The target is the cell division protein SepF from the TACK group, possibly a single domain of it.

Target sequence: MRSESQKALYYVTSYSIKTEEDVRKVKEDVRNNFIVILRITPLLERGREITIKVINQIYEYVVSMGGDMARLGEDRIVLTPPGVRIWRDMGT

Starting nanobody, numbered sequentially rather than by an antibody scheme: EVQLQASGGGLVQAGGSLRLSCAASRSIRRFIQMGWYRQAPGKQRELVASINPLGITDYPDSVKGRFAISRDNAENTVYLQMNSLKPEDTAVYYCNTRALGGREFWGQGTQVTVSS

A model of the two together, with the target as the first chain:
């Protein structure tokens, strides 16, 4: 008897964020144990004020649920669900 | 409870530089937004720099290119580097933070005076 395949502990996904409306999908993905790599260039192109507003909303959600968040270079951020920590090197 | 201690103000000639520091009594990783405000006599308090937990900054046009905010999570400190200072920058400078849950905390002011 073949059983249903086991679910992975975490999935990784990647996409761009452009508007405040996209925040709902990001929150849902992190809540569902996705590690999310967000390209924020489209958001940055709309202006710094909206970028800060959106990033702060995501940060507050992710940290409040026990996840983590960090920049990946200039144009991406990584978001992690609870149980996944982002290692931060003190060397540089 | 969060305490913020602002320091680094003083008297400087126009064209000069100052660096302000704002030390926090708790880890600043739990803060959503940190910033510097200033208030000149008879004027409303105005934002001059803000930084979020990912290091994304914002400045009004009046200081853009001259002021730089930065944060040091290991030292729980936020800095404001002020270059090319003008007499119009004379004010009391306050640091501020908005923590998770929305509560704001303010430091005591530090006086910056720019002579011509």
């Amino acid at each position: 008897m073949r059983s249903e395949s086991q679910k992975a502990l975490y999935y990784v996904t990647s996409y761009s964020i452009k508007t405040e409306e996209d925040v709902r999908k990001v929150k849902e993905d992190v809540r569902n144990n996705f590690i999310v790599i967000l390209r924020i260039t489209p958001l940055l192109e709309r202006g710094r004020e909206i970028t800060i507003k959106v990033i702060n909303q995501i940060y507050e959600y992710v940290v409040s649920m026990g996840g983590d968040m960090a920049r990946l270079g200039e144009d991406r951020i990584v978001l992690t669900p609870p149980g996944v920590r982002i290692w931060r090197d003190m060397g540089t | 409870e969060v305490q913020l201690q602002a320091s680094g103000g003083g008297l400087v000639q126009a064209g000069g530089s100052l660096r302000l520091s704002c030390a926090a009594s708790r880890s600043i990783r739990r803060f959503i937004q940190m910033g510097w405000y200033r208030q000149a006599p008879g004027k409303q308090r105005e934002l001059v720099a803000s930084i979020n937990p990912l290091g994304i900054t914002d400045y009004p046009d009046s200081v853009k290119g001259r002021f730089a905010i930065s944060r040091d999570n290991a030292e729980n400190t936020v800095y404001l580097q002020m270059n090319s200072l003008k007499p119009e920058d004379t004010a009391v400078y306050y640091c501020n933070t908005r923590a998770l849950g929305g509560r704001e905390f303010w430091g005591q002011g530090t006086q910056v005076t720019v002579s011509s």

All structures and outcomes here are computed predictions, and none has been tested by experiment.

The first mutant makes the replacements Asn52→Asp, Leu54→Ile and Asp58→His in the binder's CDR2 loop. Asn52 hydrogen-bonds to target Asn56, Leu54 rests against target Ile55, Met69, Ala70 and Ile77, and Asp58 touches target Arg48 and Ile52. With these replacements in place, the binder is predicted to bind far worse than the starting design, which remains the current lead. No reliable pose emerges, so the loss cannot be traced to a particular contact or replacement.

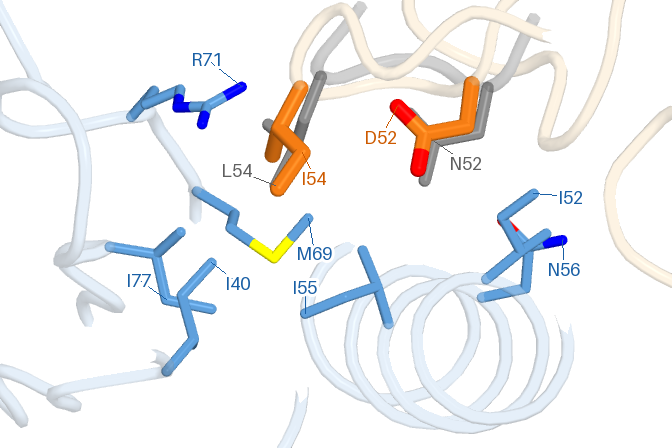
Leu54→Ile and Asn52→Asp near target Ile55, Asn56, Met69 and Ile77, with old side chains gray, new ones orange and target residues blue. Throughout, dashed lines are the polar contacts of just the one model drawn; the text counts only contacts that most of the models share.

Next, Ile32→Thr in CDR1 is paired with Leu100→His in CDR3. Ile32 lies against target Asn56, Tyr59 and Glu60, and Leu100 also meets that glutamate. Bearing both replacements, the binder is expected to bind much less strongly, and its placement becomes uncertain. Each trades a hydrocarbon side chain for a more polar one, which may weaken packing against the target helix.

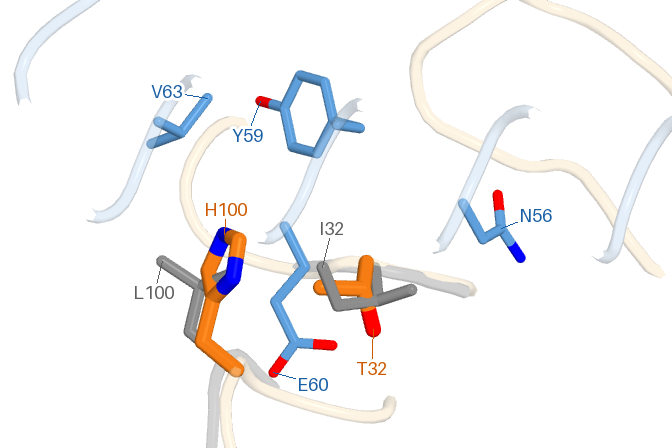
Leu100→His and Ile32→Thr, laid onto the earlier pose beside target Asn56, Tyr59, Glu60 and Val63.

Arg29→Ala, Arg30→Gly and Ile32→Val all fall in CDR1. The backbone of Arg29 hydrogen-bonds to target Tyr59, Arg30 has no lasting partner, and Ile32 touches target Asn56, Tyr59 and Glu60. Against the current lead, this mutant loses heavily on predicted binding. It has no dependable pose. Smaller side chains, lost charge or a more flexible loop could each contribute, and their effects cannot be separated here.

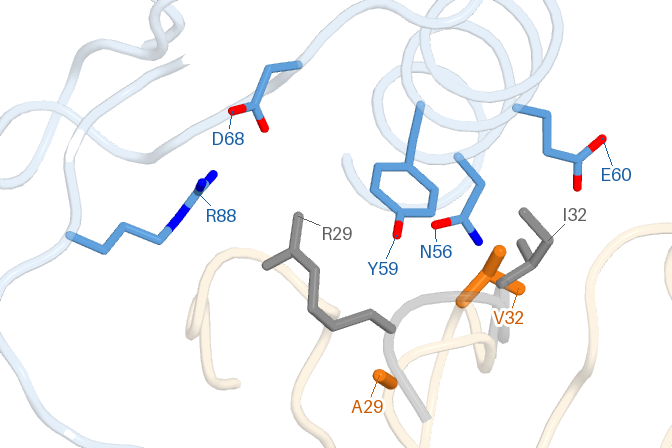
Ile32→Val and Arg29→Ala, with target Asn56, Tyr59, Glu60 and Arg88.

Leu100→Asn changes only the CDR3 leucine that leans on target Glu60. In this mutant, modelled recognition of the target is far poorer than in the current lead. The new contacts cannot be assigned reliably, but a short polar amide probably cannot replace the nonpolar surface that leucine offers the helix.

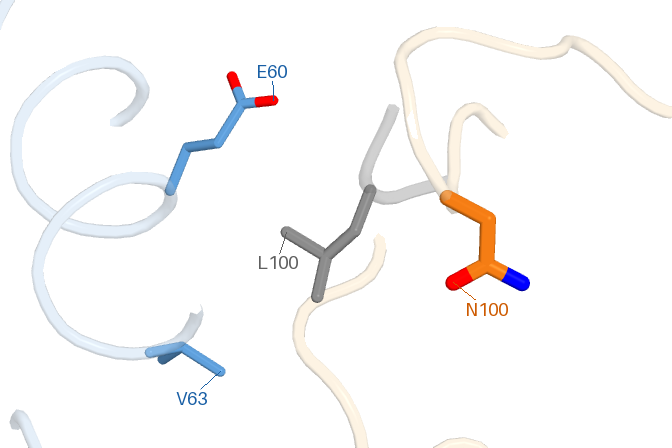
Leu100→Asn, overlaid on the earlier pose with target Glu60 and Val63.

Gln33→Leu replaces a CDR1 residue that hydrogen-bonds to target Asn56. According to the prediction, it severely impairs recognition, leaving no well-defined complex. Leucine is close to glutamine in size, but its side chain can neither donate nor accept a hydrogen bond, which suggests that the polar link matters.

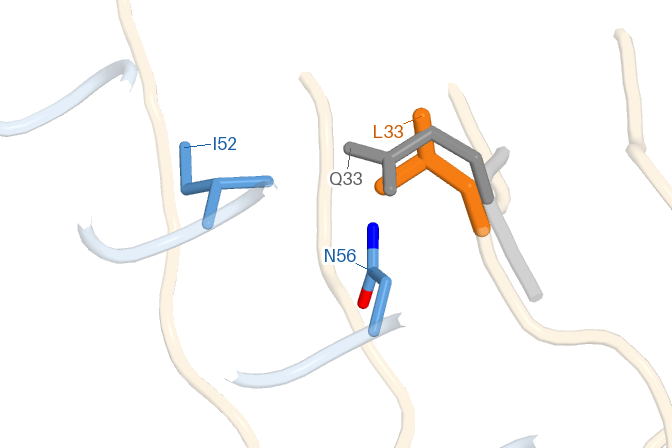
Gln33→Leu beside target Ile52 and Asn56.

Leu100→Phe returns to the CDR3 leucine beside target Glu60. With phenylalanine in place, the binder is predicted to bind far better, and this mutant becomes the current lead. The ring keeps the Glu60 contact and also reaches target Tyr59, Val63 and Ser64. A broad, flat side chain can span neighbouring turns of a helix, which likely explains why phenylalanine outdoes leucine while the polar asparagine falls short.

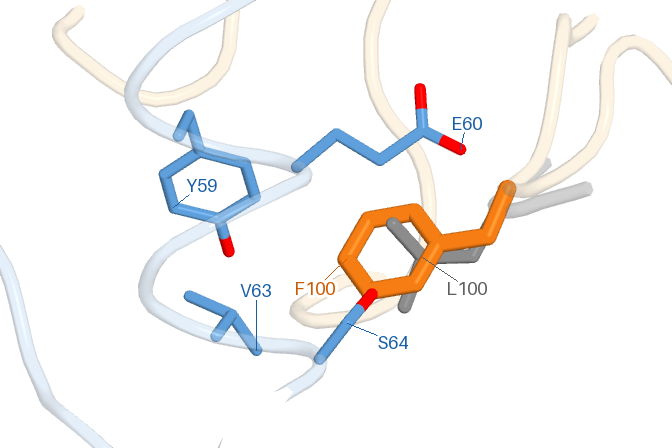
Leu100→Phe with target Tyr59, Glu60, Val63 and Ser64.

Pro53→Val alters the CDR2 residue that sits against target Tyr59. Carrying this replacement, the binder is computed to bind much less strongly, and it cannot be placed with confidence. Valine branches right next to the backbone, so it may crowd the tyrosine or distort the loop where the compact proline ring fits.

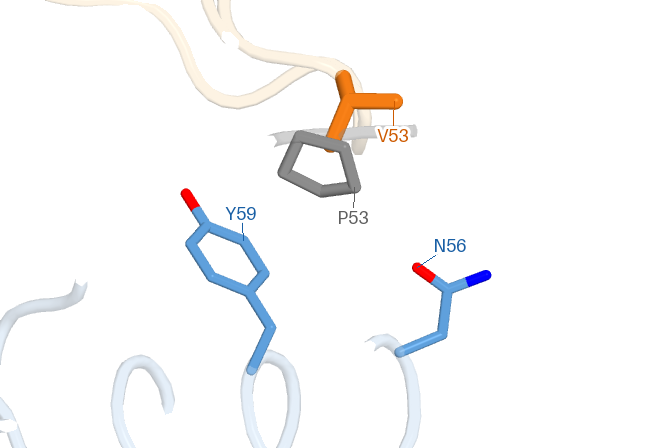
Pro53→Val near target Asn56 and Tyr59.

Another mutant combines Ile32→Tyr, Phe100→His and Gly101→Arg. In the current lead, Ile32 touches target Asn56 and Glu60, Phe100 covers target Tyr59, Glu60, Val63 and Ser64, and the Gly101 backbone hydrogen-bonds to Glu60. Against that lead, the combination is predicted to lose on binding by a wide margin. No trustworthy pose results. Added bulk at binder positions 32 and 101 could crowd the helix, and histidine is less hydrophobic than phenylalanine, but no single cause is isolated.

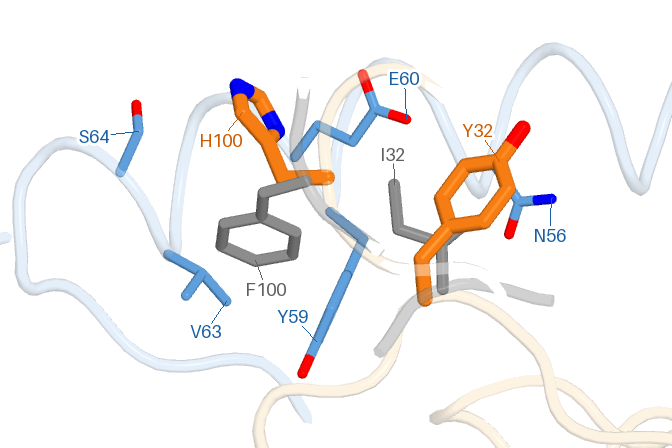
Phe100→His and Ile32→Tyr, with target Asn56, Tyr59, Glu60 and Val63.

Ile32→Val now appears alone, shortening the CDR1 side chain that meets target Asn56 and Glu60. Predicted recognition is improved, and the mutant becomes the current lead. Val32 keeps both contacts and adds a backbone hydrogen bond to Asn56, although binder Phe100 loses touch with target Ser64. The smaller residue may let the backbone settle closer to the helix. In hindsight, the earlier CDR1 triple mutant probably suffered from its arginine replacements, though it also lacked Phe100.

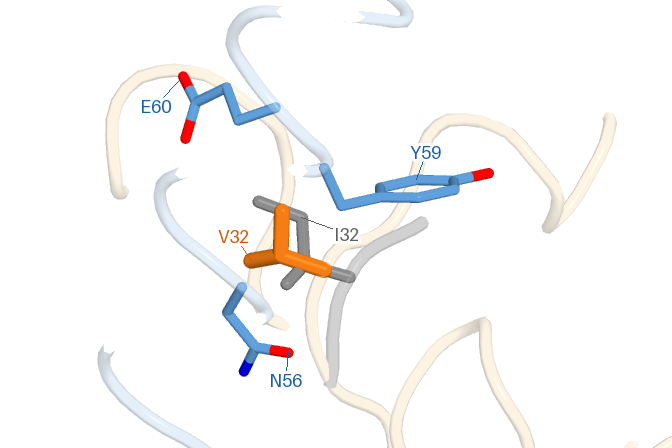
Ile32→Val beside target Asn56, Tyr59 and Glu60.

Pro53→Ala and Ile56→Leu come together in CDR2, where the proline contacts target Tyr59 and the isoleucine contacts target Ile52. As modelled, the pair enhances recognition, and both are carried forward. Ala53 still meets Tyr59, while Leu56 reaches target Ile55 as well as Ile52. The wider hydrophobic contact may account for the gain, but neither replacement is tested alone. Proline is evidently dispensable at position 53, so valine's difficulty was more likely its shape.

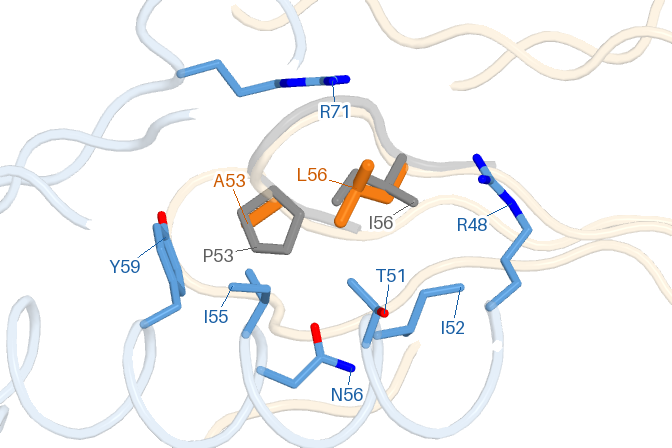
Ile56→Leu and Pro53→Ala, with target Ile52, Ile55 and Tyr59.

Ile28→Val in CDR1 and Glu104→Gln in CDR3 change residues that make no persistent contact with the target. With both in place, the binder is expected to bind about the same, and the current lead is kept. The new residues also stay off the target, which probably explains the tie. Binder Val32 loses its contact with target Glu60 at no evident cost.

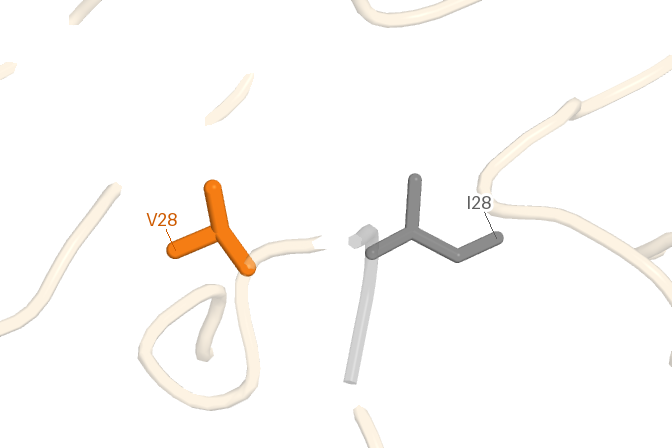
Ile28→Val, with the old binder laid onto the new pose and no target residue near enough to draw.

Leu54→Tyr and Thr57→Asp both lie in CDR2. Leu54 now nestles among target Tyr59, Met69, Arg71 and Ile77, and the Thr57 backbone hydrogen-bonds to target Arg48. Bearing these replacements, the binder is predicted to bind far less strongly.

Tyr54 keeps Arg71 and Ile77, exchanges Tyr59 and Met69 for target Ile40 and Ile55, and hydrogen-bonds to the backbone of target Glu74. Asp57 retains the backbone bond and adds a salt bridge to Arg48. Elsewhere, binder Leu56 shifts from target Ile55 to Thr51, while binder Arg29 and Phe100 pick up target Arg88 and Ser64, respectively. These gains do not explain the loss. Perhaps the larger tyrosine displaces the loop from a better fit.

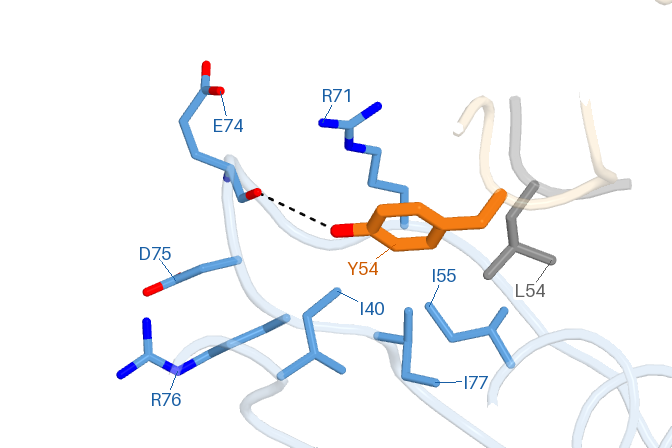
Leu54→Tyr among target Ile40, Ile55, Arg71, Glu74 and Ile77.

Leu54→Tyr is then paired with Asn52→Val. The leucine again starts among target Tyr59, Met69, Arg71 and Ile77, and binder Asn52 hydrogen-bonds to target Asn56. Against the current lead, this pair loses badly on computed binding. Val52 touches target Ile52 in place of the hydrogen bond, and Tyr54 lies against target Ile40, Ile55 and Arg71. Binder Gln33 also loses its bond to Asn56, while Val32 and Leu56 part from target Glu60 and Ile55, respectively. Tyrosine is the common suspect in these two mutants, but the broken hydrogen bonds could matter as much here.

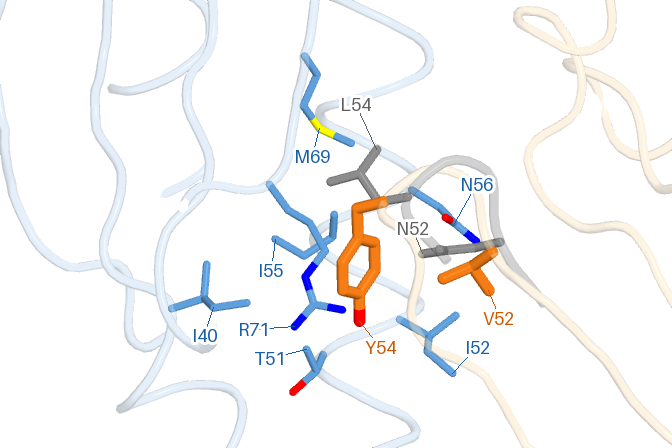
Leu54→Tyr and Asn52→Val, with target Ile40, Ile52, Ile55, Asn56 and Arg71.

Arg30→Leu, Gln33→Trp and Thr57→Trp span CDR1 and CDR2. Arg30 only grazes target Val63, Gln33 hydrogen-bonds to target Asn56, and Thr57 bonds through its backbone to target Arg48. In this mutant, predicted recognition is far poorer, with no convincing arrangement of the complex. That agrees with the earlier result of removing the Gln33 amide, although the other replacements may add to the damage.

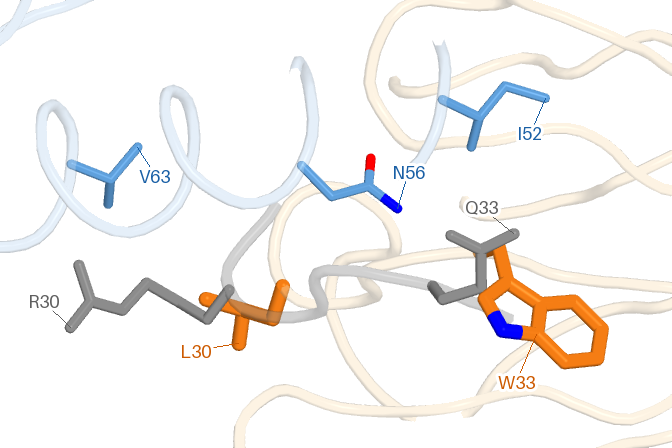
Gln33→Trp and Arg30→Leu near target Ile52, Asn56 and Val63.

The next mutant joins Ile28→Val and Met34→Ser in CDR1 with Leu56→Phe in CDR2. Neither CDR1 residue has a stable target contact, whereas Leu56 lies on target Ile52 and Ile55. The calculation indicates enhanced recognition, and all three replacements enter the current lead.

Phe56 keeps those helix contacts and extends to target Ile40 and the strand residues Arg71 and Ile77. Binder Asp58 gains contact with target Ile52. Binder Arg29 loses its backbone bond to target Tyr59 but also escapes the nearby positive charge of target Arg88. Since Val28 and Ser34 remain off the interface, the ring bridging helix and strands is the likeliest source of the gain, though it is not tested alone.

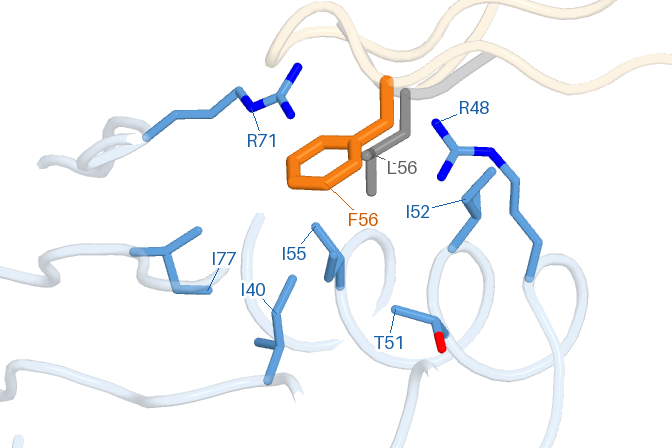
Leu56→Phe among target Ile40, Ile52, Ile55, Arg71 and Ile77.

Phe31→Val in CDR1 accompanies Phe56→Tyr and Thr57→Met in CDR2. Phe31 brushes target Tyr59, Phe56 contacts target Ile40, Ile52, Ile55, Arg71 and Ile77, and the Thr57 backbone bonds to target Arg48. With these replacements, predicted binding is about the same, so the current lead stands. Each new residue keeps its predecessor's contacts, and binder Leu54 adds target Ala70. Either aromatic ring seems to serve at position 56, and a backbone bond at 57 need not depend on threonine.

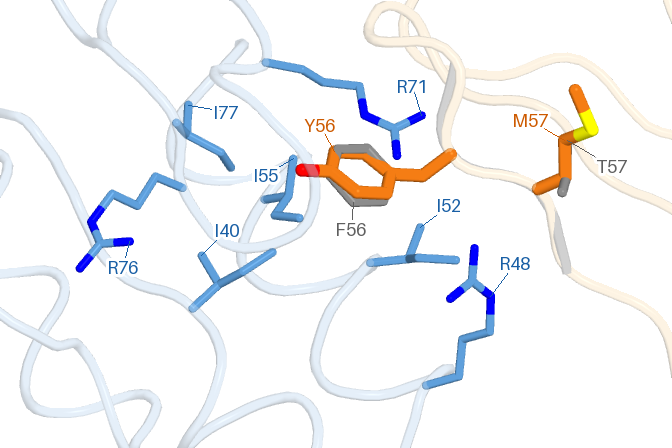
Phe56→Tyr and Thr57→Met, with target Ile40, Arg48, Ile52, Ile55, Arg71 and Ile77.

Val32→Ile, Phe56→Ile and Phe100→Leu restore a starting residue in each loop. Val32 touches target Asn56 and Glu60, Phe56 sits among the target isoleucines and Arg71, and Phe100 covers target Tyr59, Glu60 and Val63. Bearing these replacements, the binder is expected to bind less strongly, and they are not kept.

Binder Ile56 no longer reaches target Ile40 or Ile77, Leu100 misses Tyr59, and Gly101 loses its backbone bond to Glu60. Binder Ile32 gains Tyr59 and Arg98 forms a salt bridge with Glu60, apparently without compensating. The result fits a preference for broad aromatic packing, although the three effects are mixed.

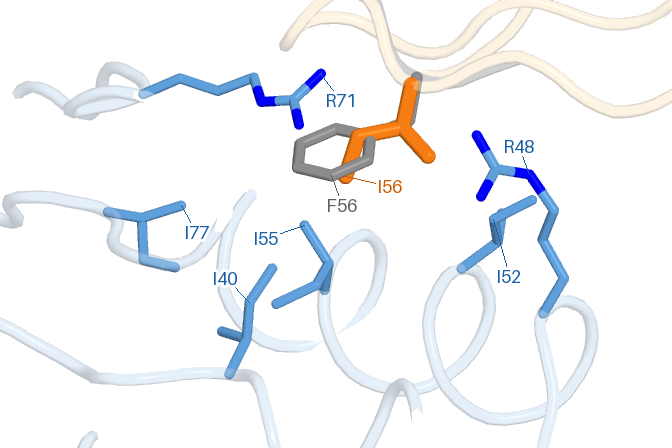
Phe56→Ile with target Ile40, Ile52, Ile55, Arg71 and Ile77.

The best design overall carries Ile28→Val, Ile32→Val, Met34→Ser, Pro53→Ala, Ile56→Phe and Leu100→Phe. Its interface is modelled with confidence, and it is predicted to bind far better than the starting nanobody.

Final sequence: EVQLQASGGGLVQAGGSLRLSCAASRSVRRFVQSGWYRQAPGKQRELVASINALGFTDYPDSVKGRFAISRDNAENTVYLQMNSLKPEDTAVYYCNTRAFGGREFWGQGTQVTVSS

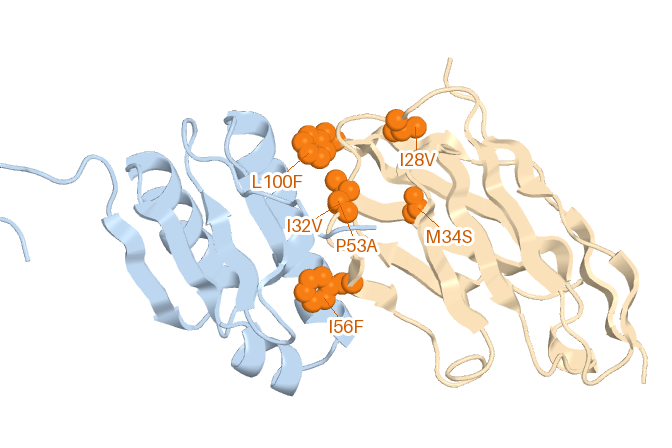
The whole final complex, with the target pale blue, the binder pale orange and side chains that differ from the start as orange spheres.

Against this target, the predictions favor hydrophobic packing on either side of a polar centre. At that centre, the amides of binder Gln33 and Asn52 hydrogen-bond to target Asn56. On one side, phenylalanine at binder position 100 covers target Tyr59, Glu60 and Val63. On the other, phenylalanine or tyrosine at position 56 reaches target Ile40, Ile52, Ile55, Arg71 and Ile77, next to a leucine at 54. Compact residues suit the close approaches to the helix, with valine favored at 32 and alanine accepted at 53. The backbones of binder residues 57 and 101 supply hydrogen bonds to target Arg48 and Glu60.

The clearest things to avoid, each shown by a single replacement, are a short polar residue at binder position 100, a hydrophobic substitute for Gln33, and valine at 53. Combined replacements also argue, less directly, against tyrosine at 54, loss of Asn52 and extra bulk at 32 or 101. Both mutants that gain a salt bridge fare worse overall, so the predictions favor preserving close packing and the existing hydrogen bonds over trading them for new charge pairs.